# Nanobody substitutions against the ParE toxin

The target was the ParE toxin of the type II toxin-antitoxin system parDE, from Bacillota.

Target sequence: MRIEISRQAEKDLAKIEMPIRKRIIKELLDLENSLAGKDIKKLKGEIDRWRLRVGDYHIIMTIDQDKVIILVLHIGHRREIYR

Starting nanobody, numbered sequentially along the chain: QVQLVESGGGLVQAGGTLKLSCAASGSISSMERLAWYRQAPGKQRELVASIFDGGRTNYADSVKGRFTISKDNAENTLYLRMNSLKPEDTAVYYCKADEVINGRVVPYWGQGTQVTVSS

The two are predicted to dock like this:
């Protein structure tokens, strides 16, 4: 898999404190090797939307199996109301 | 800003060994992750091996036990030692570095080096 980070996700990452931001980025880069053992769930009611959990943060992404690409759409704290 | 140049590719018989090098024009010690990718004709580019700034490594299943990724921060060079080469390892091998700047992941790619494994 190749990982691509959207402009919105980059803005989201810049707002997250450095120790957690670094952990999230390492987990995203690690997805290129394998999805195994990652806390990933498909979101209900949306086409091709997946949620990766890293600590208290949810990473919303698309997974294109044909192009072998993961696109990170946005990142937010799990306690915030969002889709 | 950072240029990556691969070397060490070539023609080798099946079962043989090659060592690829990737020389960086800048410091690799600041890179979050360094990696080798490969692309065979008619196939998509795939991750072969990666090494993180803390030293943790990952390998594609197809190369585990045969390939070893390593780096030398003092020489600003990434390596891939390839043992027990198979014809299916034939590909252009690319070096990649991922630098993190203020939450942004900035990728750098080399131009590639050809590896051809004859049966």
């Amino acid at each position: 898999m190749r990982i691509e980070i959207s402009r919105q996700a980059e803005k989201d990452l810049a707002k997250i404190e450095m120790p957690i931001r670094k952990r999230i980025i390492k987990e995203l880069l690690d997805l290129e090797n394998s999805l195994a053992g990652k806390d990933i769930k498909k979101l209900k009611g949306e086409i091709d939307r997946w949620r990766l959990r890293v600590g208290d943060y949810h990473i919303i992404m698309t997974i294109d199996q044909d192009k072998v690409i993961i696109l990170v759409l946005h990142i937010g704290h799990r306690r915030e109301i969002y889709r | 800003q950072v240029q990556l140049v691969e070397s060490g590719g070539g023609l080798v018989q099946a079962g043989g060994t090659l060592k690829l090098s990737c020389a960086a024009s800048g410091s690799i010690s600041s890179m979050e992750r360094l990696a080798w990718y490969r692309q065979a004709p008619g196939k998509q580019r795939e991750l072969v091996a990666s090494i993180f700034d803390g030293g943790r490594t990952n390998y594609a299943d197809s190369v585990k036990g045969r390939f070893t990724i390593s780096k030398d921060n003092a020489e600003n060079t990434l390596y891939l030692r390839m043992n027990s080469l198979k014809p299916e390892d034939t590909a252009v091998y690319y070096c990649k570095a991922d630098e993190v700047i203020n939450g942004r992941v900035v990728p750098y790619w080399g131009q590639g080096t050809q590896v051809t494994v004859s049966s």

All structures and binding outcomes here were predicted by computer, and none was measured.

## Trial 1: p.Asp98Tyr

With p.Asp98Tyr in CDR3, the nanobody was predicted to bind worse than its parent, the starting design. Asp98 had rested against target Leu29, so an aromatic ring might have seemed a more natural neighbor for that hydrocarbon side chain. However, the variant could not be placed reliably on the target, leaving no contacts to explain the loss. The parent was kept.

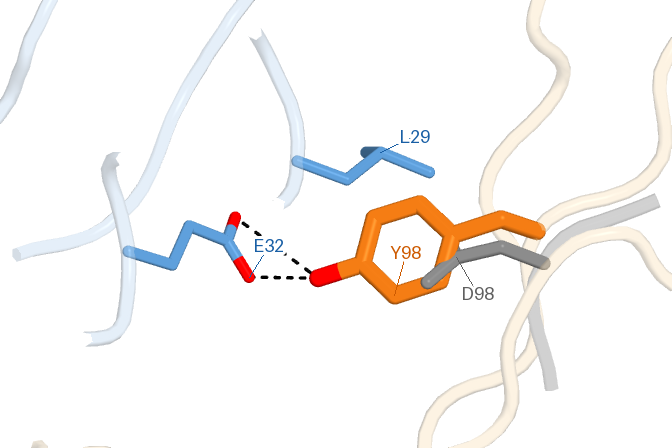
Close-up of p.Asp98Tyr with target Leu29 and Glu32, showing the old side chain in gray, the new one in orange and target residues in blue. In every panel, a dashed line is a polar contact in that particular model; the text follows the consensus of the predictions, so the two can differ.

## Trial 2: p.Asp98Glu

The more conservative p.Asp98Glu was predicted to bind far worse and was discarded. Glutamate keeps the negative charge but carries it one carbon farther out. That may have brought it too close to the acidic target Glu32, although without a dependable model of the complex this remained a guess.

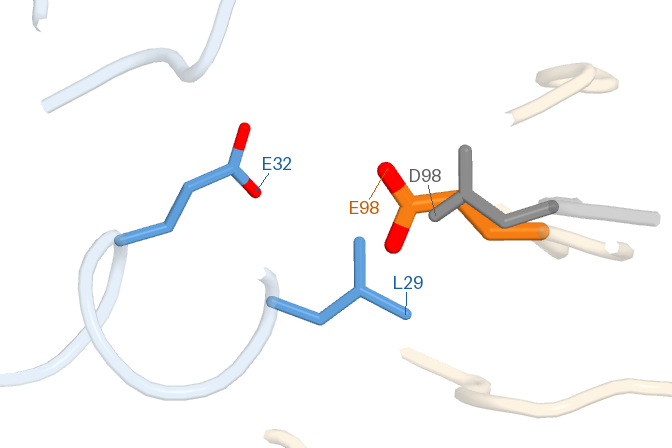
The p.Asp98Glu substitution with target Leu29 and Glu32.

## Trial 3: p.Asn102Gly

Elsewhere in CDR3, p.Asn102Gly was predicted to bind better, and it became the parent. Asn102 had only grazed target Ala14, whereas Gly102 formed a hydrogen bond from its backbone to target Arg21. Glycine allows backbone angles that are awkward for other residues, so the loop may have settled more comfortably against this helical part of the toxin.

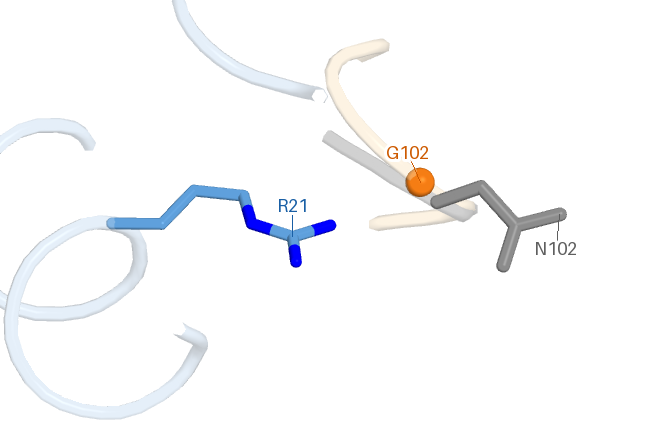
The p.Asn102Gly substitution with target Arg21.

## Trial 4: p.Asp98Tyr

On the Gly102 parent, p.Asp98Tyr was again predicted to bind worse. This time the contacts could be read. Where Asp98 had scarcely reached target Leu29, Tyr98 packed against it and hydrogen-bonded to target Glu32. Binder Arg33 and Asn58 both gained hydrogen bonds to target Asn33, while Asn58 lost its bond to target Asp30. These mostly favorable-looking changes did not explain the decline, and the substitution was dropped.

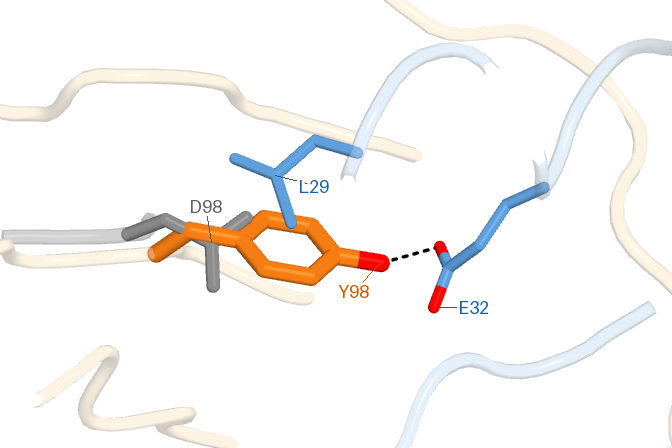
The p.Asp98Tyr substitution with target Leu29 and Glu32.

## Trial 5: p.Arg104Lys

Predicted binding was about the same after p.Arg104Lys in CDR3. Both side chains lay against target Glu10, and both are long and positively charged, a reasonable match for an acidic neighbor. Arginine's guanidinium group apparently offered nothing special here. With no gain, the parent kept Arg104.

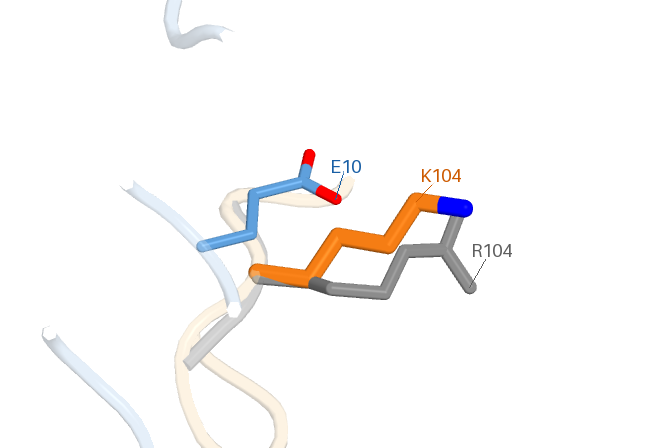
The p.Arg104Lys substitution with target Glu10.

## Trial 6: p.Asn58Gly/p.Tyr59Ile/p.Asp98Gly

The combination p.Asn58Gly/p.Tyr59Ile/p.Asp98Gly was predicted to bind far worse, and none of it was carried forward. In the parent's CDR2, Asn58 had hydrogen-bonded to target Asp30 and packed against target Asn33. Tyr59 had only brushed target Asn33, as Asp98 had target Leu29.

Removing the Asn58 side chain was an obvious possible cost, and the new glycines may also have loosened their loops. The variant had no trustworthy placement, though, and the damage could not be assigned to any one substitution.

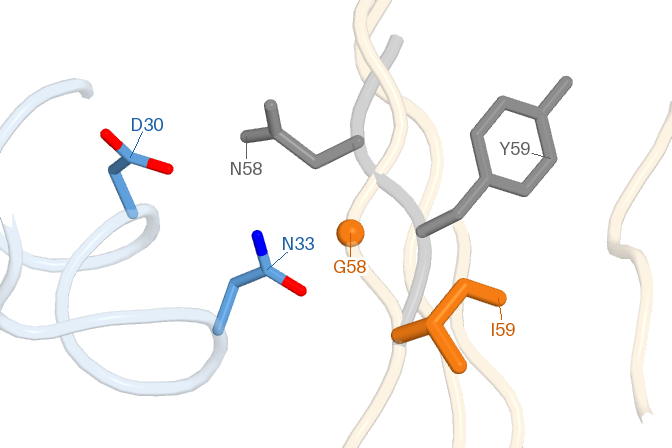
The p.Asn58Gly and p.Tyr59Ile substitutions with target Asp30 and Asn33.

## Trial 7: p.Phe52Trp

Enlarging a CDR2 ring with p.Phe52Trp gave a design predicted to bind worse. Trp52 covered the same target residues as Phe52, namely Lys26, Leu29 and Asp30. Binder Asn58 moved its hydrogen bond from target Asp30 to target Asn33, and framework Gln44 came to rest on target Lys67. The larger ring thus reached no new partner, but the contacts gave no clear reason for a penalty. Phe52 stayed.

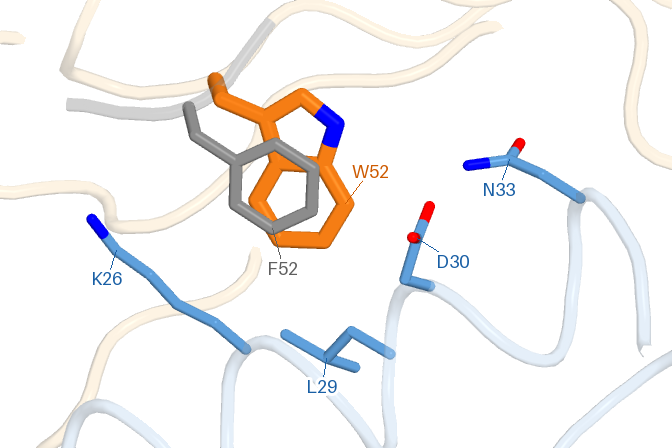
The p.Phe52Trp substitution with target Lys26, Leu29, Asp30 and Asn33.

## Trial 8: p.Asp98Ser

The p.Asp98Ser variant was also predicted to bind worse and was set aside. Like aspartate, serine made only glancing contact with target Leu29. The contacts did not account for the difference, but the result suggested that simply removing the negative charge at this position was not enough to help.

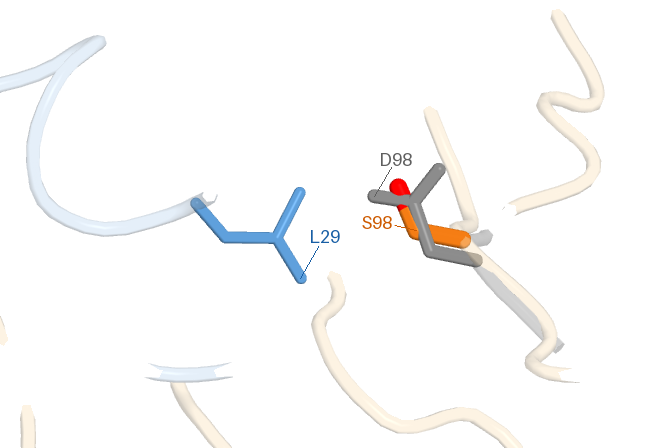
The p.Asp98Ser substitution with target Leu29.

## Trial 9: p.Phe52Leu

With p.Phe52Leu, the nanobody was predicted to bind far worse, so the parent stood. Phe52 had spread across target Lys26, Leu29 and Asp30, while the leucine variant found no convincing position on the toxin. Leucine is hydrophobic but smaller and branched. Since tryptophan had done less harm, a broad, flat ring seemed to matter more than hydrophobicity alone.

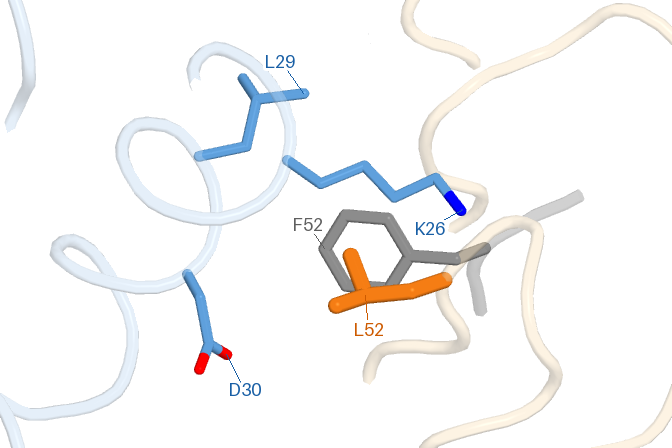
The p.Phe52Leu substitution with target Lys26, Leu29 and Asp30.

## Trial 10: p.Arg33Lys/p.Asp98Tyr/p.Gly103Ala

Together, p.Arg33Lys/p.Asp98Tyr/p.Gly103Ala were predicted to bind better, and all three entered the new parent.

In CDR1, Lys33 preserved arginine's packing on target Leu29 and its salt bridge to target Glu32. It added hydrogen bonds to the backbone of target Leu29 and to target Asn33. Tyr98 packed on target Leu29 and Glu32 and hydrogen-bonded to both that glutamate and the backbone of target Ile3. In CDR3, the methyl group of Ala103 settled against target Leu13, Ala14 and Arg21, which glycine had hardly touched.

Other contacts shifted too. Binder Glu32 reached target Leu29, and framework Tyr37 gained packing on target Arg2 and a hydrogen bond to the backbone of target Met1. Binder Leu47 left target Glu32, and the hydrogen bonds from binder Asn58 to target Asp30 and from binder Gly102 to target Arg21 disappeared.

Tyr98 alone had twice been unfavorable, so its value probably depended on its companions. Lysine's slimmer tip might have made room for the ring, but this trial could not separate the three effects.

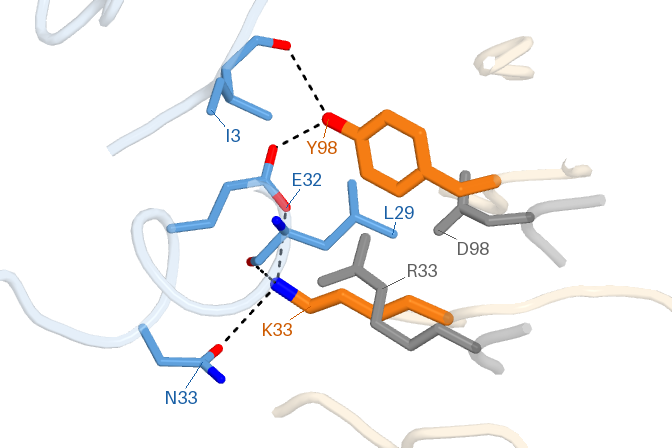
The p.Arg33Lys and p.Asp98Tyr substitutions with target Ile3, Leu29, Glu32 and Asn33.

## Trial 11: p.Asp53Glu

In CDR2, p.Asp53Glu left predicted binding essentially unchanged. Asp53 had formed a salt bridge with target Lys26, and Glu53 formed one with target Lys22 instead. These flexible lysines sit about a helical turn apart, so the longer acid probably just exchanged one partner for an equivalent one. Asp53 was retained.

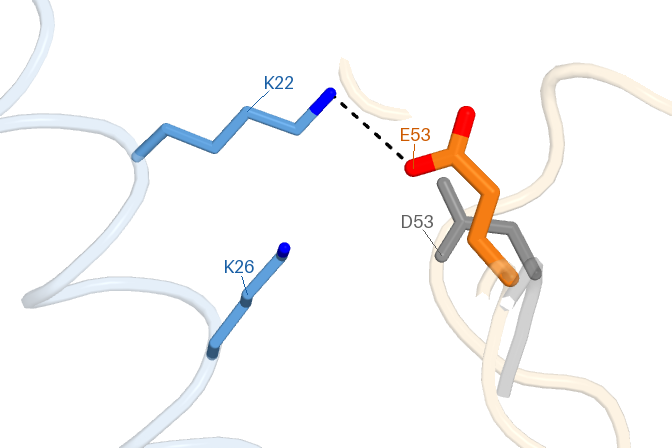
The p.Asp53Glu substitution with target Lys22 and Lys26.

## Trial 12: p.Ser50Gly/p.Tyr98Lys/p.Ala103Leu

The p.Ser50Gly/p.Tyr98Lys/p.Ala103Leu design was predicted to bind far worse and was abandoned. No reliable complex emerged, and each substitution had altered a contact residue. Glycine removed the CDR2 hydroxyl that bonded to target Asn33. Lysine replaced the ring lying on target Leu29 and Glu32, and leucine put much more bulk where alanine had fitted against target Leu13, Ala14 and Arg21. Any or all of these could have been responsible.

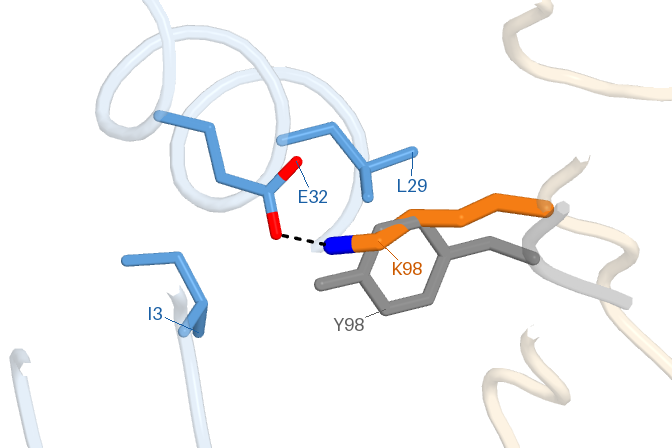
The p.Tyr98Lys substitution with target Ile3, Leu29 and Glu32.

## Trial 13: p.Phe52Trp

Repeated on the current parent, p.Phe52Trp was predicted to bind about as well as that parent. Phe52 now touched target Leu29 and Asp30, and tryptophan extended the contact to target Lys26. Binder Asn58 also gained a hydrogen bond to target Asn33. The larger ring was evidently tolerable in this setting, but it had improved neither parent and was not adopted.

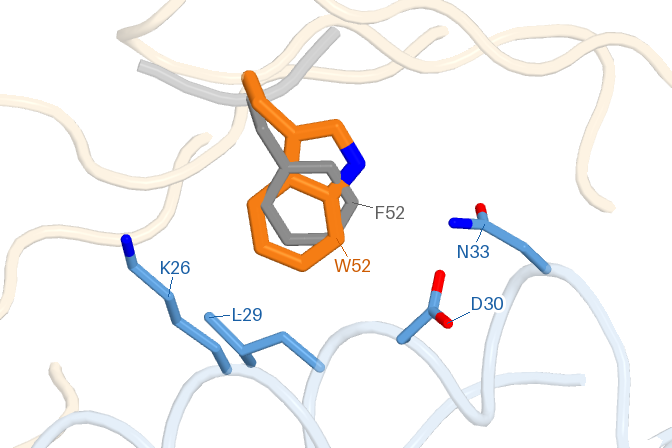
The p.Phe52Trp substitution with target Lys26, Leu29, Asp30 and Asn33.

## Trial 14: p.Asp53Trp/p.Gly102Ala/p.Val105Ile

The nanobody carrying p.Asp53Trp/p.Gly102Ala/p.Val105Ile was predicted to bind worse, leaving the parent in place. Trp53 gave up the salt bridge to target Lys26 and found no stable contact in return. Ala102 skimmed target Arg21 and Ile25 as glycine had, and Ile105 in CDR3 packed on target Ile5 and Ile25 as valine had. Binder Asn58 gained a hydrogen bond to target Asn33, while binder Gln44 lost one to the backbone of target Asp66.

The missing salt bridge was a plausible cause, but reduced flexibility at binder position 102 or crowding at 105 could also have contributed.

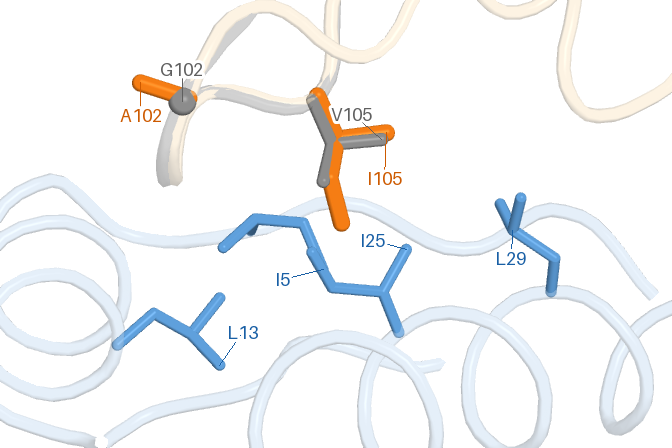
The p.Val105Ile and p.Gly102Ala substitutions with target Ile5, Leu13, Ile25 and Leu29.

## Trial 15: p.Ser50Asn

After p.Ser50Asn, predicted binding was worse. Asn50 still hydrogen-bonded to target Asn33, but binder Lys33 lost its own bond to that residue. The larger amide may have disturbed a closely fitted polar network in which serine left room for its neighbor. The parent kept Ser50.

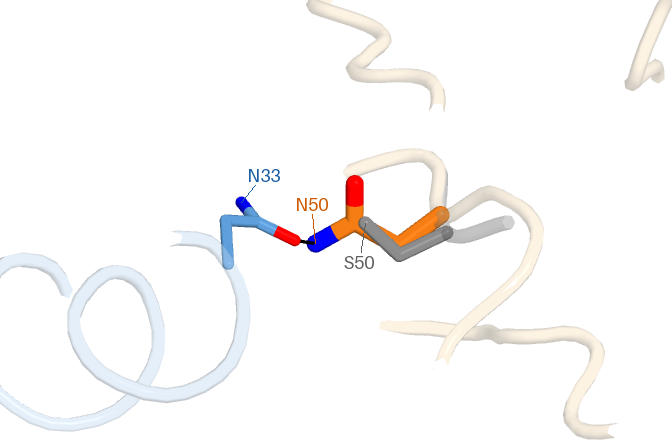
The p.Ser50Asn substitution with target Asn33.

## Trial 16: p.Glu32Asn/p.Phe52Arg/p.Gly102Arg

With p.Glu32Asn/p.Phe52Arg/p.Gly102Arg, the design was predicted to bind far worse and was not kept. Binder Glu32 in CDR1 had packed on target Lys26 and Leu29 and formed a salt bridge with the lysine. Phe52 had covered target Leu29 and Asp30, and Gly102 had lain near target Arg21 and Ile25.

The substitutions removed an acid and an aromatic ring and added positive charge facing a lysine- and arginine-rich surface. Repulsion and lost packing were both reasonable suspects, but the placement was too uncertain to tell them apart.

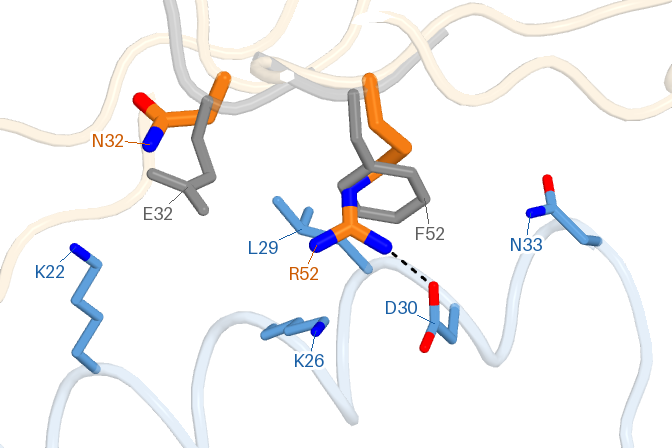
The p.Phe52Arg and p.Glu32Asn substitutions with target Lys22, Lys26, Leu29, Asp30 and Asn33.

## Trial 17: p.Pro107Phe

Near the end of CDR3, p.Pro107Phe was predicted to bind better and became the parent. Proline had made no lasting contact, whereas Phe107 packed against Ile3 in a target strand. Binder Leu47 regained target Glu32, Arg104 packed on target Glu10, and Asn58 hydrogen-bonded to target Asn33, although binder Gln44 lost its bond to the backbone of target Asp66. Covering a hydrophobic side chain probably helped, and releasing proline's backbone constraint may have done so too.

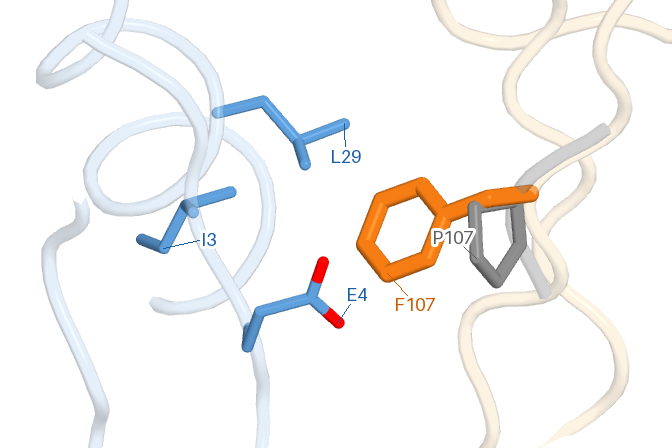
The p.Pro107Phe substitution with target Ile3, Glu4 and Leu29.

## Trial 18: p.Tyr98Leu

The p.Tyr98Leu variant was predicted to bind far worse, so Tyr98 stayed. Leucine still packed on target Leu29 but lost both the packing and the hydrogen bond with target Glu32. Binder Glu32 also came away from target Leu29, Leu47 from target Glu32, and Arg104 from target Glu10. In this background, tyrosine's ring and hydroxyl appeared to support the wider interface in a way that a purely aliphatic side chain could not.

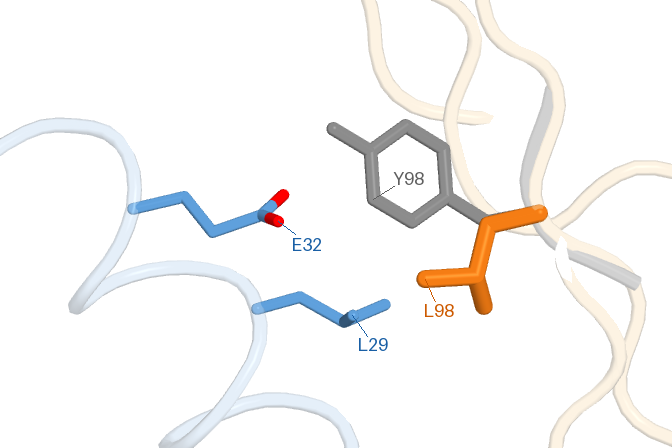
The p.Tyr98Leu substitution with target Leu29 and Glu32.

## The resulting design

The best design came from trial 17 and carried p.Arg33Lys/p.Asp98Tyr/p.Asn102Gly/p.Gly103Ala/p.Pro107Phe. It was predicted to bind far better than the starting nanobody, with a confidently modelled interface.

Final sequence: QVQLVESGGGLVQAGGTLKLSCAASGSISSMEKLAWYRQAPGKQRELVASIFDGGRTNYADSVKGRFTISKDNAENTLYLRMNSLKPEDTAVYYCKAYEVIGARVVFYWGQGTQVTVSS

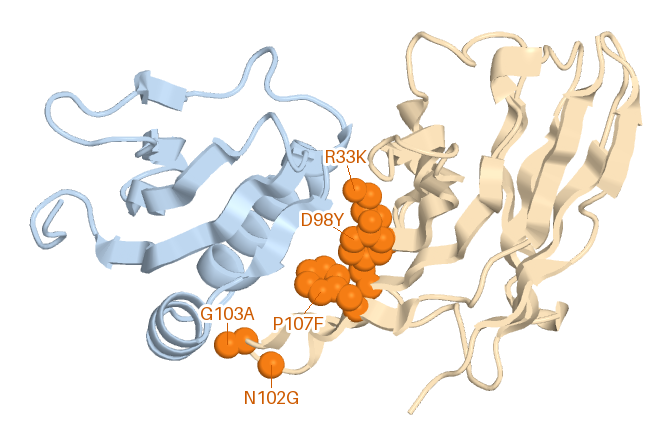
The whole final complex, with the target in pale blue, the binder in pale orange and side chains that differ from the start as orange spheres.

## What this target wants from a binder

The predictions favored a mix of packing and polar contacts around target Leu29, Asp30, Glu32 and Asn33. Binder Phe52, Tyr98, Lys33 and Glu32 surrounded the leucine. Target Glu32 took salt bridges from binder Lys33 and Lys96 and hydrogen bonds from Tyr37 and Tyr98, while target Asn33 bonded to binder Lys33, Ser50 and Asn58. Complementary charges flanked this core, with binder Arg56 opposite target Asp30 and binder Glu32 opposite target Lys22. Either acid served at binder position 53, and either arginine or lysine at 104.

For the hydrophobic surface alongside, the predictions favored nonpolar CDR3 side chains: Val100 and Val105 on target Ile25, Val105 also on target Ile5, and Phe107 on target Ile3. Small residues, Gly102 and Ala103, suited the approach to target Leu13, Ala14 and Arg21.

The clearest things to avoid were leucine in place of the rings at binder positions 52 and 98, glutamate at 98, and asparagine in place of Ser50. Tyrosine at 98 was favored only once Lys33 and Ala103 had arrived with it, so the predictions supported keeping those three together.